A nanobody against a bacterial DUF503 domain-containing protein

The starting design was a 119-residue nanobody (VHH) that sat against strands and loops of its target, a bacterial DUF503 domain-containing protein, using all three CDRs and part of its framework. Every structure and binding outcome described here came from computation, with no experimental measurement behind it.

Target sequence: MVVAVLELTLTFYAESLKDKRSVVKRVLSRARSEFNVSAAEVDELDNPGGAVVAFSSVGSDRRYLEGQIMKLEEFVDRLEIAEIVDAHRELLNL

Starting design: QVQLVESGGGLVQAGGSLRLSCAASGITGRIVNMGWYRQAPGKERELVAGIYIGSGKIYYADSVKGRFTISRDNAKNTVYLQMNSLKPEDTAVYYCAANILGDKLKVYWGQGTQVTVSS

Structure prediction before any mutation:
């Protein structure tokens, strides 16, 4: 079995920390509605201008999962909600 | 160690202008955005203006659009805030912030500069 992980470092402008949390929620919600992934903010929780978000999925086909996380990264970028400034991808054979 | 130093604050009459500067030093990574926040007594810190370093895209809070202009000098890791048509409600401590990507993303804050607008 294969587990795919995508970690995205995002920057954006939000008027307050409350507004930042709403921005991040929107990114996570949009990603979950389009892709079969688990999603969460995993770092920079108190940064009003940035966040680290992570996504994971499981499957049997490595090429399919690689394609999925590439499409997911492109999808998040096209939302024009945040700027992606770093990305880490990992696929684990278990 | 990363330091952000603000300057240019002071006392000014309503309708006047001020120019704030923020110089970043000790950078060990890539600055990905810089911006200005402000905090009035008893209020939450709020975004005023920001600039994405890579794309050059600029953001303004609605309350300052048309009156404030953010700009930068890439050679000096410095951002400026030109504040025109100042109002008493612009009175606050103004903080510079920079998001810097080293091993991970981290936000850095200046010590703040007081802007006071009298009517």
């Amino acid at each position: 079995m294969v587990v795919a992980v995508l970690e995205l470092t995002l920057t954006f402008y939000a008027e307050s920390l409350k507004d930042k949390r709403s921005v991040v929620k929107r990114v996570l919600s949009r990603a979950r509605s389009e892709f079969n992934v688990s999603a969460a903010e995993v770092d920079e929780l108190d940064n009003p201008g940035g966040a680290v978000v992570a996504f994971s999925s499981v499957g049997s086909d490595r090429r399919y999962l690689e394609g999925q996380i590439m499409k997911l990264e492109e999808f998040v970028d096209r939302l024009e909600i945040a700027e992606i400034v770093d990305a880490h991808r990992e696929l684990l054979n278990l | 160690q990363v330091q952000l130093v603000e300057s240019g604050g002071g006392l000014v009459q309503a309708g006047g202008s001020l120019r704030l500067s923020c110089a970043a030093s000790g950078i060990t990574g890539r600055i990905v955005n810089m911006g200005w926040y402000r905090q009035a007594p008893g209020k939450e810190r709020e975004l005023v203006a920001g600039i994405y370093i890579g794309s050059g895209k600029i953001y303004y809070a609605d309350s300052v659009k048309g009156r404030f202009t953010i700009s930068r000098d890439n050679a000096k890791n410095t951002v400026y805030l030109q504040m025109n048509s100042l109002k008493p409600e612009d009175t606050a401590v103004y903080y510079c912030a920079a998001n810097i990507l080293g091993d991970k993303l981290k936000v850095y804050w200046g010590q703040g500069t007081q802007v006071t607008v009298s009517s």

Residues are numbered sequentially along each chain, without an antibody scheme. Binder Asn33, Leu47, Tyr52 and Tyr59 gathered around target Tyr13, a loop residue. In CDR3, Leu101 lay against target Val85 and Asp86, and Leu105 against target Thr9, Thr11, Glu44 and Gly50. Framework Tyr37 and Trp109 met target Pro48. Each mutant was made from the best design so far, called the parent, and compared with it.

What Tyr52Met did to predicted binding was improve it greatly. In CDR2, the tyrosine had touched target Thr11, Phe12, Tyr13 and Glu83 and hydrogen-bonded to the Tyr13 backbone. Methionine kept those neighbours without the bond, suggesting that a flexible nonpolar chain fitted the site better than a rigid ring. This mutant became the parent.

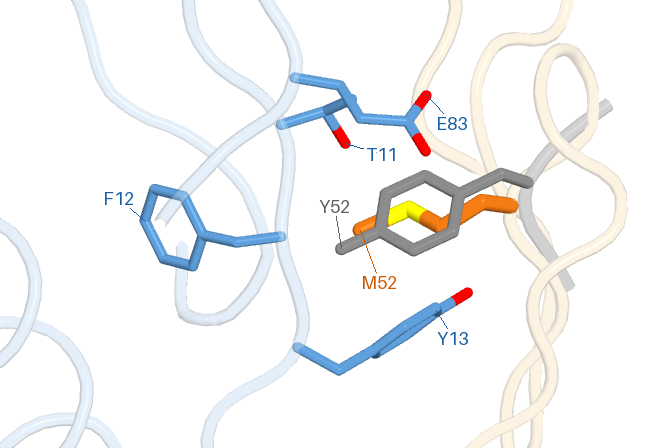
Tyr52Met, with the old side chain in gray, the new one in orange, and target Thr11, Phe12, Tyr13 and Glu83 in blue. Throughout, dashed lines are the polar contacts of just the one model drawn; a bond that most other predictions lack is treated as absent in the text.

Modelled engagement of the target by the Leu105Lys mutant waned sharply. The parent's CDR3 leucine rested on target Thr9, Glu44 and Gly50, whereas lysine only grazed the first two. It formed no salt bridge with the glutamate, so it probably gave up nonpolar packing for little return. Leucine stayed.

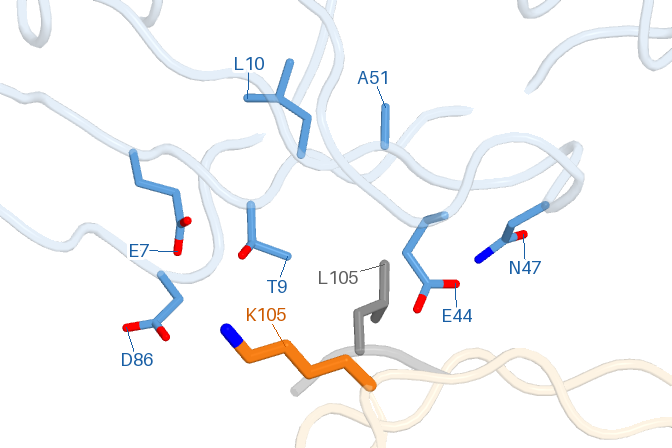
Leu105Lys among target residues including Thr9, Glu44 and Asn47.

When Ser55Asn + Tyr59Phe was introduced, predicted binding held about steady. Binder Ser55 in CDR2 had hydrogen-bonded to target Glu83, which asparagine hardly reached. Phenylalanine kept the tyrosine's contact with target Tyr13, although the backbone of binder Ile51 lost its bond to that residue. Neither bond seemed essential here, and the parent was kept.

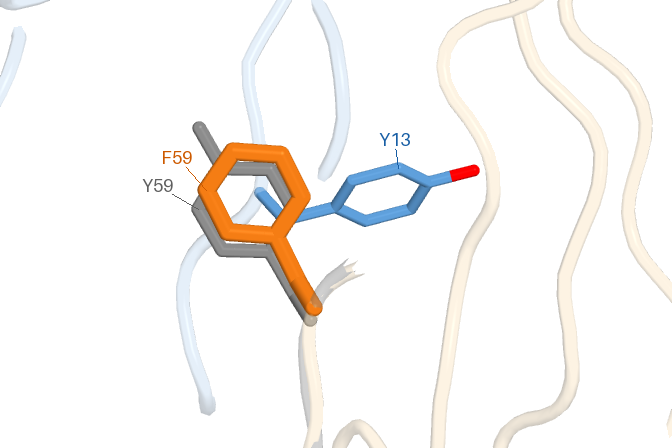
The Tyr59Phe replacement beside target Tyr13.

There was reason to expect that Val32Trp + Met52Val made binding weaker. In CDR1, tryptophan kept the old contacts with target Thr11 and Val85, reached Glu83, and hydrogen-bonded to Thr11 and Glu83. The shorter valine at binder position 52 retained only target Tyr13, and binder Arg30, Asn33 and Ser55 lost hydrogen bonds. Either added bulk or lost reach could have been responsible, and the pair was dropped.

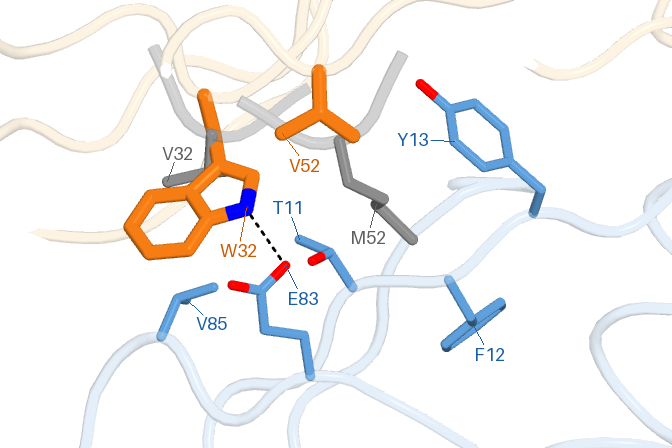
Val32Trp + Met52Val with target Thr11, Phe12, Tyr13, Glu83 and Val85.

Relative to the parent, the effect of Leu101Ser was to reduce predicted binding. Leucine had covered target Val85 and Asp86 on a strand, while serine just brushed Val85. A small polar side chain was probably a poor partner for that valine's nonpolar surface. The replacement was not kept.

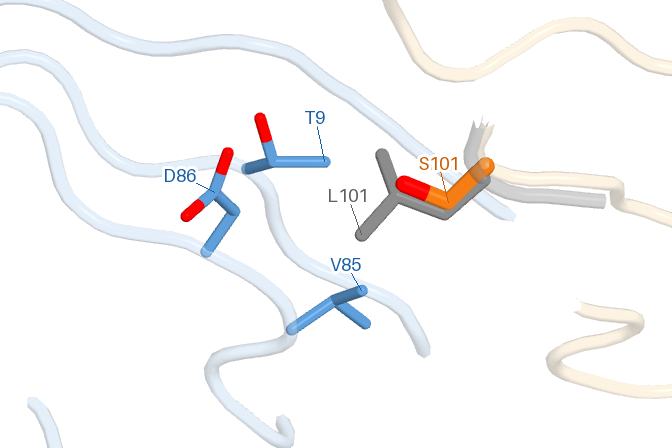
Leu101Ser near target Thr9, Val85 and Asp86.

Computed engagement by the Asn33Gly + Met52Leu mutant persisted essentially unchanged. Binder Asn33 in CDR1 had touched target Tyr13 and bonded to the backbone of target Gly49, and glycine made no lasting contact. Leucine met the same target residues as methionine, and the backbone of binder Ser55 gained a bond to target Glu83. Losses and gains may have balanced, and the parent stayed.

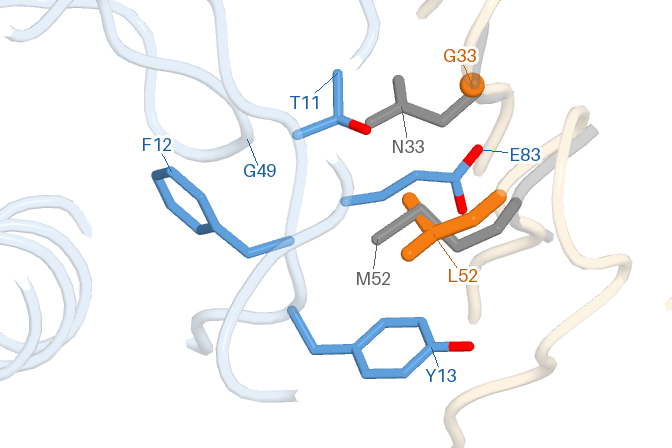
Asn33Gly + Met52Leu with target Thr11, Phe12, Tyr13, Gly49 and Glu83.

Introducing Gly50Ala + Leu105Trp gave much looser predicted binding. Binder position 50 in CDR2 only skimmed target Tyr13 with either residue. Tryptophan kept the leucine's partners and added target Val52 and Val85, and the binder Val107 backbone gained a bond to target Glu44. However, binder Asn33 and Ile51 lost hydrogen bonds, and binder Leu47 left target Ala14. The extra bulk may have shifted the nanobody, though neither replacement was tested alone. Both were discarded.

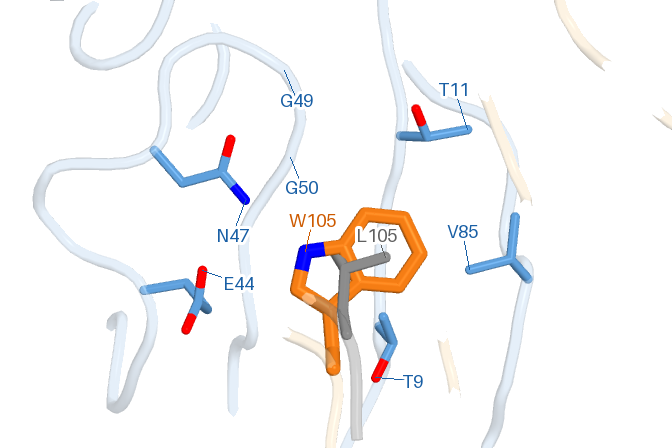
Leu105Trp among target residues including Thr9, Glu44, Gly50 and Val85.

Met34Arg could be expected to make binding neither stronger nor weaker. This CDR1 methionine had bonded to target Tyr13 through its backbone, and arginine held no persistent contact. The side chain here apparently contributed little to the interface. The parent was retained.

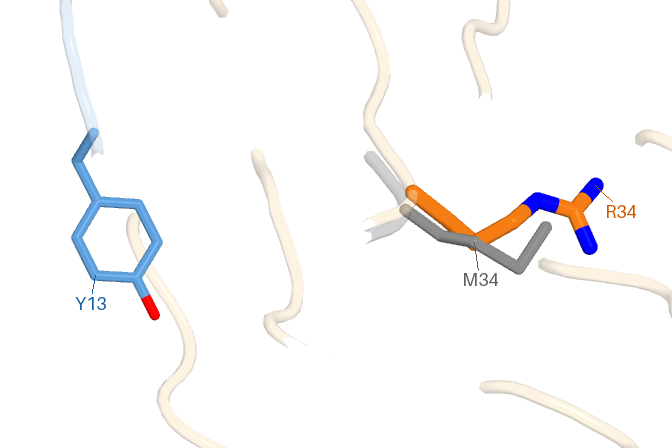
Met34Arg and target Tyr13.

What Arg30Glu + Leu101Asp did to predicted binding was reduce it severely. Binder Arg30 in CDR1 had hydrogen-bonded to the backbone of target Val85, and binder Leu101 had lain on target Val85 and Asp86. The mutant could not be placed reliably, so its contacts were unknown. Repulsion between the new carboxylates and this acidic stretch of the target was a plausible cause. Neither replacement went forward.

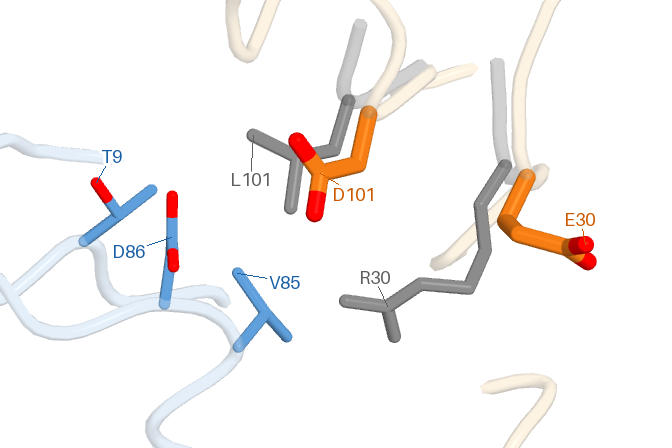
Arg30Glu + Leu101Asp laid onto the parent's pose, with target Thr9, Val85 and Asp86.

Engagement by the Leu101Pro mutant fell steeply in the prediction. The leucine's packing against target Val85 and Asp86 disappeared, and proline found no stable partner. Because proline restricts the backbone and lacks an amide hydrogen, it may also have distorted CDR3. It was rejected.

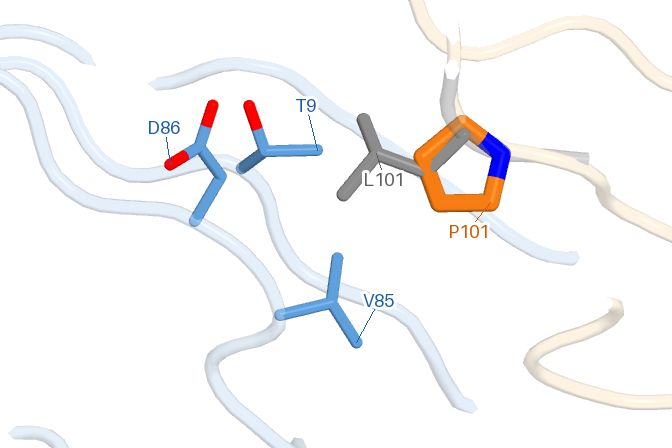
Leu101Pro near target Thr9, Val85 and Asp86.

With Tyr59Phe + Lys106Asp introduced, modelled binding stayed roughly level. Phenylalanine again preserved the contact with target Tyr13. Binder Lys106 in CDR3 had scarcely touched target Glu44, and aspartate put a like charge close to it. That showed no clear cost, perhaps because solvent screened the charges. The parent did not change.

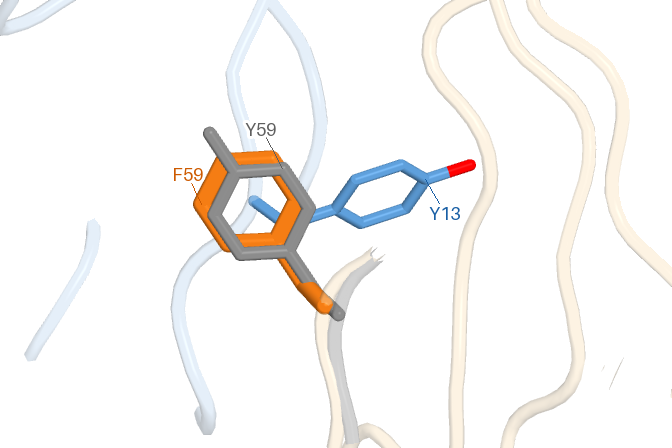
The Tyr59Phe replacement with target Tyr13.

There was reason to expect that Tyr59Arg left binding about as strong as before. Arginine lay against target Tyr13 as the tyrosine had, and added a salt bridge to target Glu15. Such bridges often gain little because both charges must shed water, which may have applied here. Tyrosine was kept.

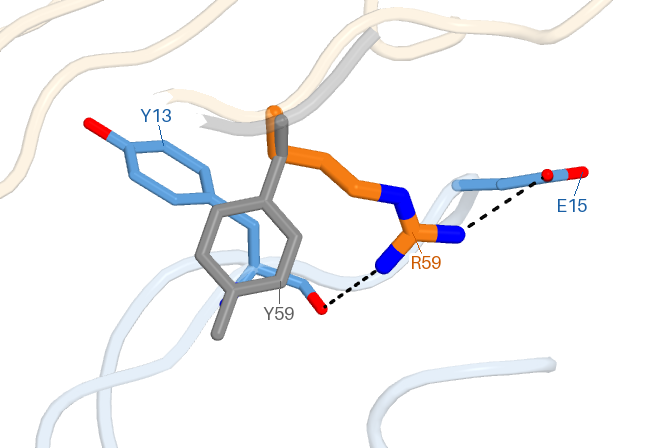
Tyr59Arg beside target Tyr13 and Glu15.

The effect of Leu101Val + Lys104Arg on predicted binding was to improve it. Valine made only light contact with target Thr9, Val85 and Asp86, where leucine had packed against the latter two. Arginine, also in CDR3, kept the lysine's salt bridge to target Asp43, and binder Leu105 gained contact with target Ala51. The loop may have settled better, but the contacts did not clearly explain the gain or assign it to either replacement. Both were carried into the new parent.

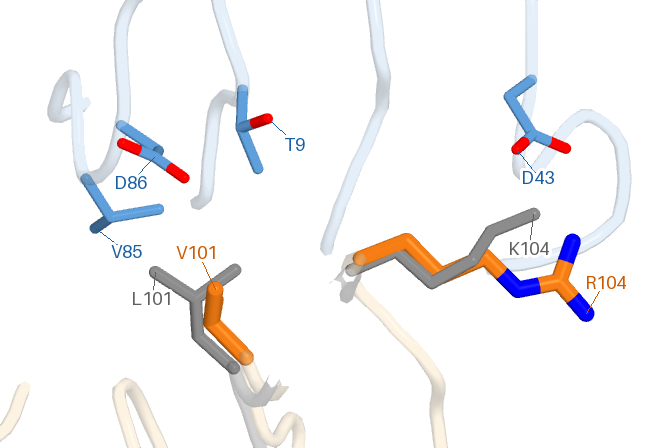
Leu101Val + Lys104Arg with target Thr9, Asp43, Val85 and Asp86.

Modelled engagement by the Met52Ile + Tyr59Ile mutant remained much the same. Binder Ile52 kept target Phe12, Tyr13 and Glu83 but lost Thr11, while binder Ile59 kept target Tyr13 without the tyrosine's hydrogen bond to Glu15. Binder Asn33, Gly35 and Tyr37 picked up interactions with target Tyr13, and binder Leu105 left target Ala51. These shifts may have cancelled out, and the pair was not adopted.

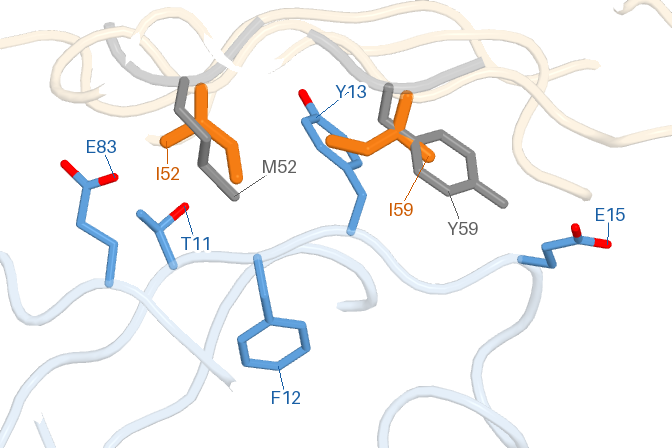
Met52Ile + Tyr59Ile with target Thr11, Phe12, Tyr13, Glu15 and Glu83.

When Leu105Val was introduced, predicted binding became far looser. Valine still met target Thr9 and Glu44 but lost target Gly50 and Ala51. Since both side chains are nonpolar, the result suggested that leucine's length and shape mattered as well as its hydrophobicity. The parent stood.

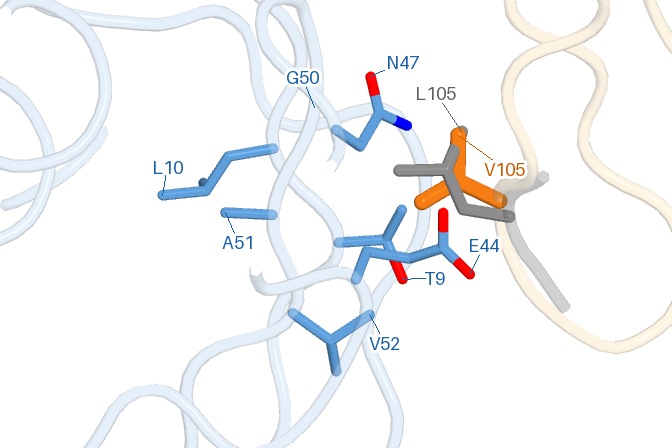
Leu105Val among target residues including Thr9, Glu44, Gly50 and Ala51.

There were grounds to expect that Asn33Gln made binding stronger. Asparagine had hydrogen-bonded to the backbone of target Gly49. Glutamine bonded instead to the backbone of target Phe12 and lay against target Thr11, which binder Val32 ceased to touch. The extra methylene probably let the amide reach a better-placed partner. This mutant became the parent.

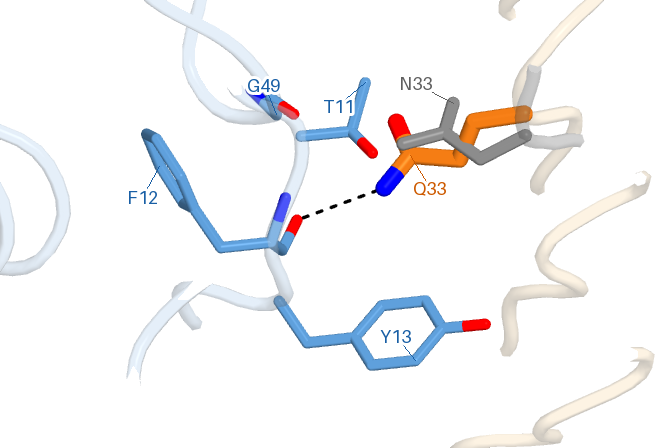
Asn33Gln with target Thr11, Phe12, Tyr13 and Gly49.

What the reversion Met52Tyr did to computed binding was reduce it. Tyrosine kept target Thr11, Tyr13 and Glu83 and added a hydrogen bond to the Thr11 backbone, but it lost target Phe12. Binder Ser55 also lost its bond to target Glu83, and binder Leu105 its contact with target Ala51. An extra bond again seemed not to make up for the ring's poorer fit, and methionine stayed.

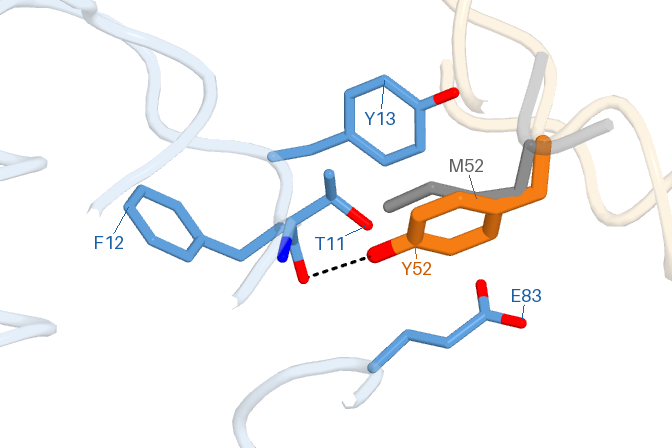
Met52Tyr with target Thr11, Phe12, Tyr13 and Glu83.

Predicted engagement by the Tyr59Val mutant waned. Valine still touched target Tyr13 but could not hydrogen-bond to target Glu15, and binder Leu105 slipped off target Ala51. The mutant carrying isoleucine here had tolerated the same losses, so these alone did not explain the result. Valine may have been too small to cover the target's ring well, and it was not kept.

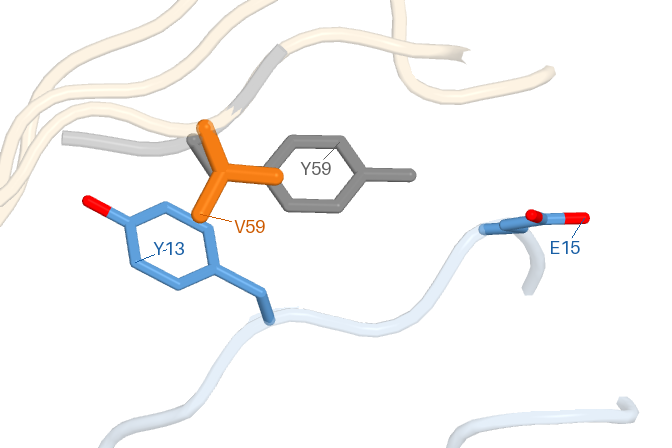
Tyr59Val beside target Tyr13 and Glu15.

The best design overall carried Asn33Gln + Tyr52Met + Leu101Val + Lys104Arg. It was predicted to bind far better than the starting design, and its interface was modelled with confidence.

Final design: QVQLVESGGGLVQAGGSLRLSCAASGITGRIVQMGWYRQAPGKERELVAGIMIGSGKIYYADSVKGRFTISRDNAKNTVYLQMNSLKPEDTAVYYCAANIVGDRLKVYWGQGTQVTVSS

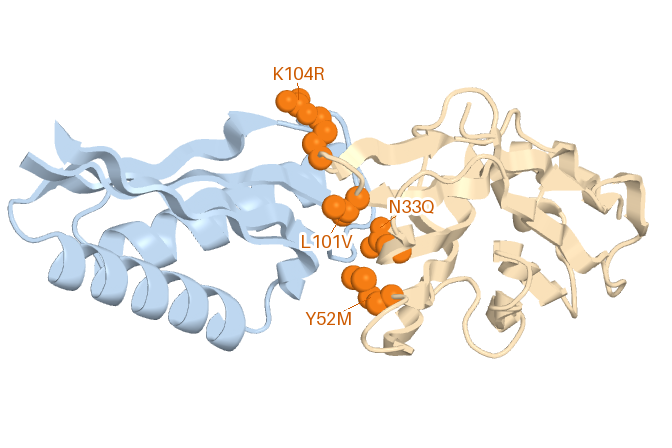
The whole final complex, with the target in pale blue, the binder in pale orange and the side chains that differ from the start as orange spheres.

Around target Thr11, Phe12 and Tyr13, the predictions favored methionine over tyrosine at binder position 52, with leucine and isoleucine tolerated in paired replacements. They preferred glutamine to asparagine at binder position 33, where it reached the backbone of target Phe12. Binder position 59 accepted tyrosine or arginine, and phenylalanine or isoleucine in pairs, but fared worse with valine.

In CDR3, the predictions strongly favored leucine at position 105, against target Thr9, Glu44, Gly50 and Ala51. They also favored an aliphatic residue at binder position 101, best as valine together with binder Arg104 bridging to target Asp43. The framework contacts with target Pro48 and the Tyr13 loop were present at start and finish, but the residues making them were never varied. The choices to avoid, by these predictions, were lysine or valine at binder position 105, serine or proline at 101, acidic residues together at 30 and 101, and the pairs that put tryptophan at 32 or 105.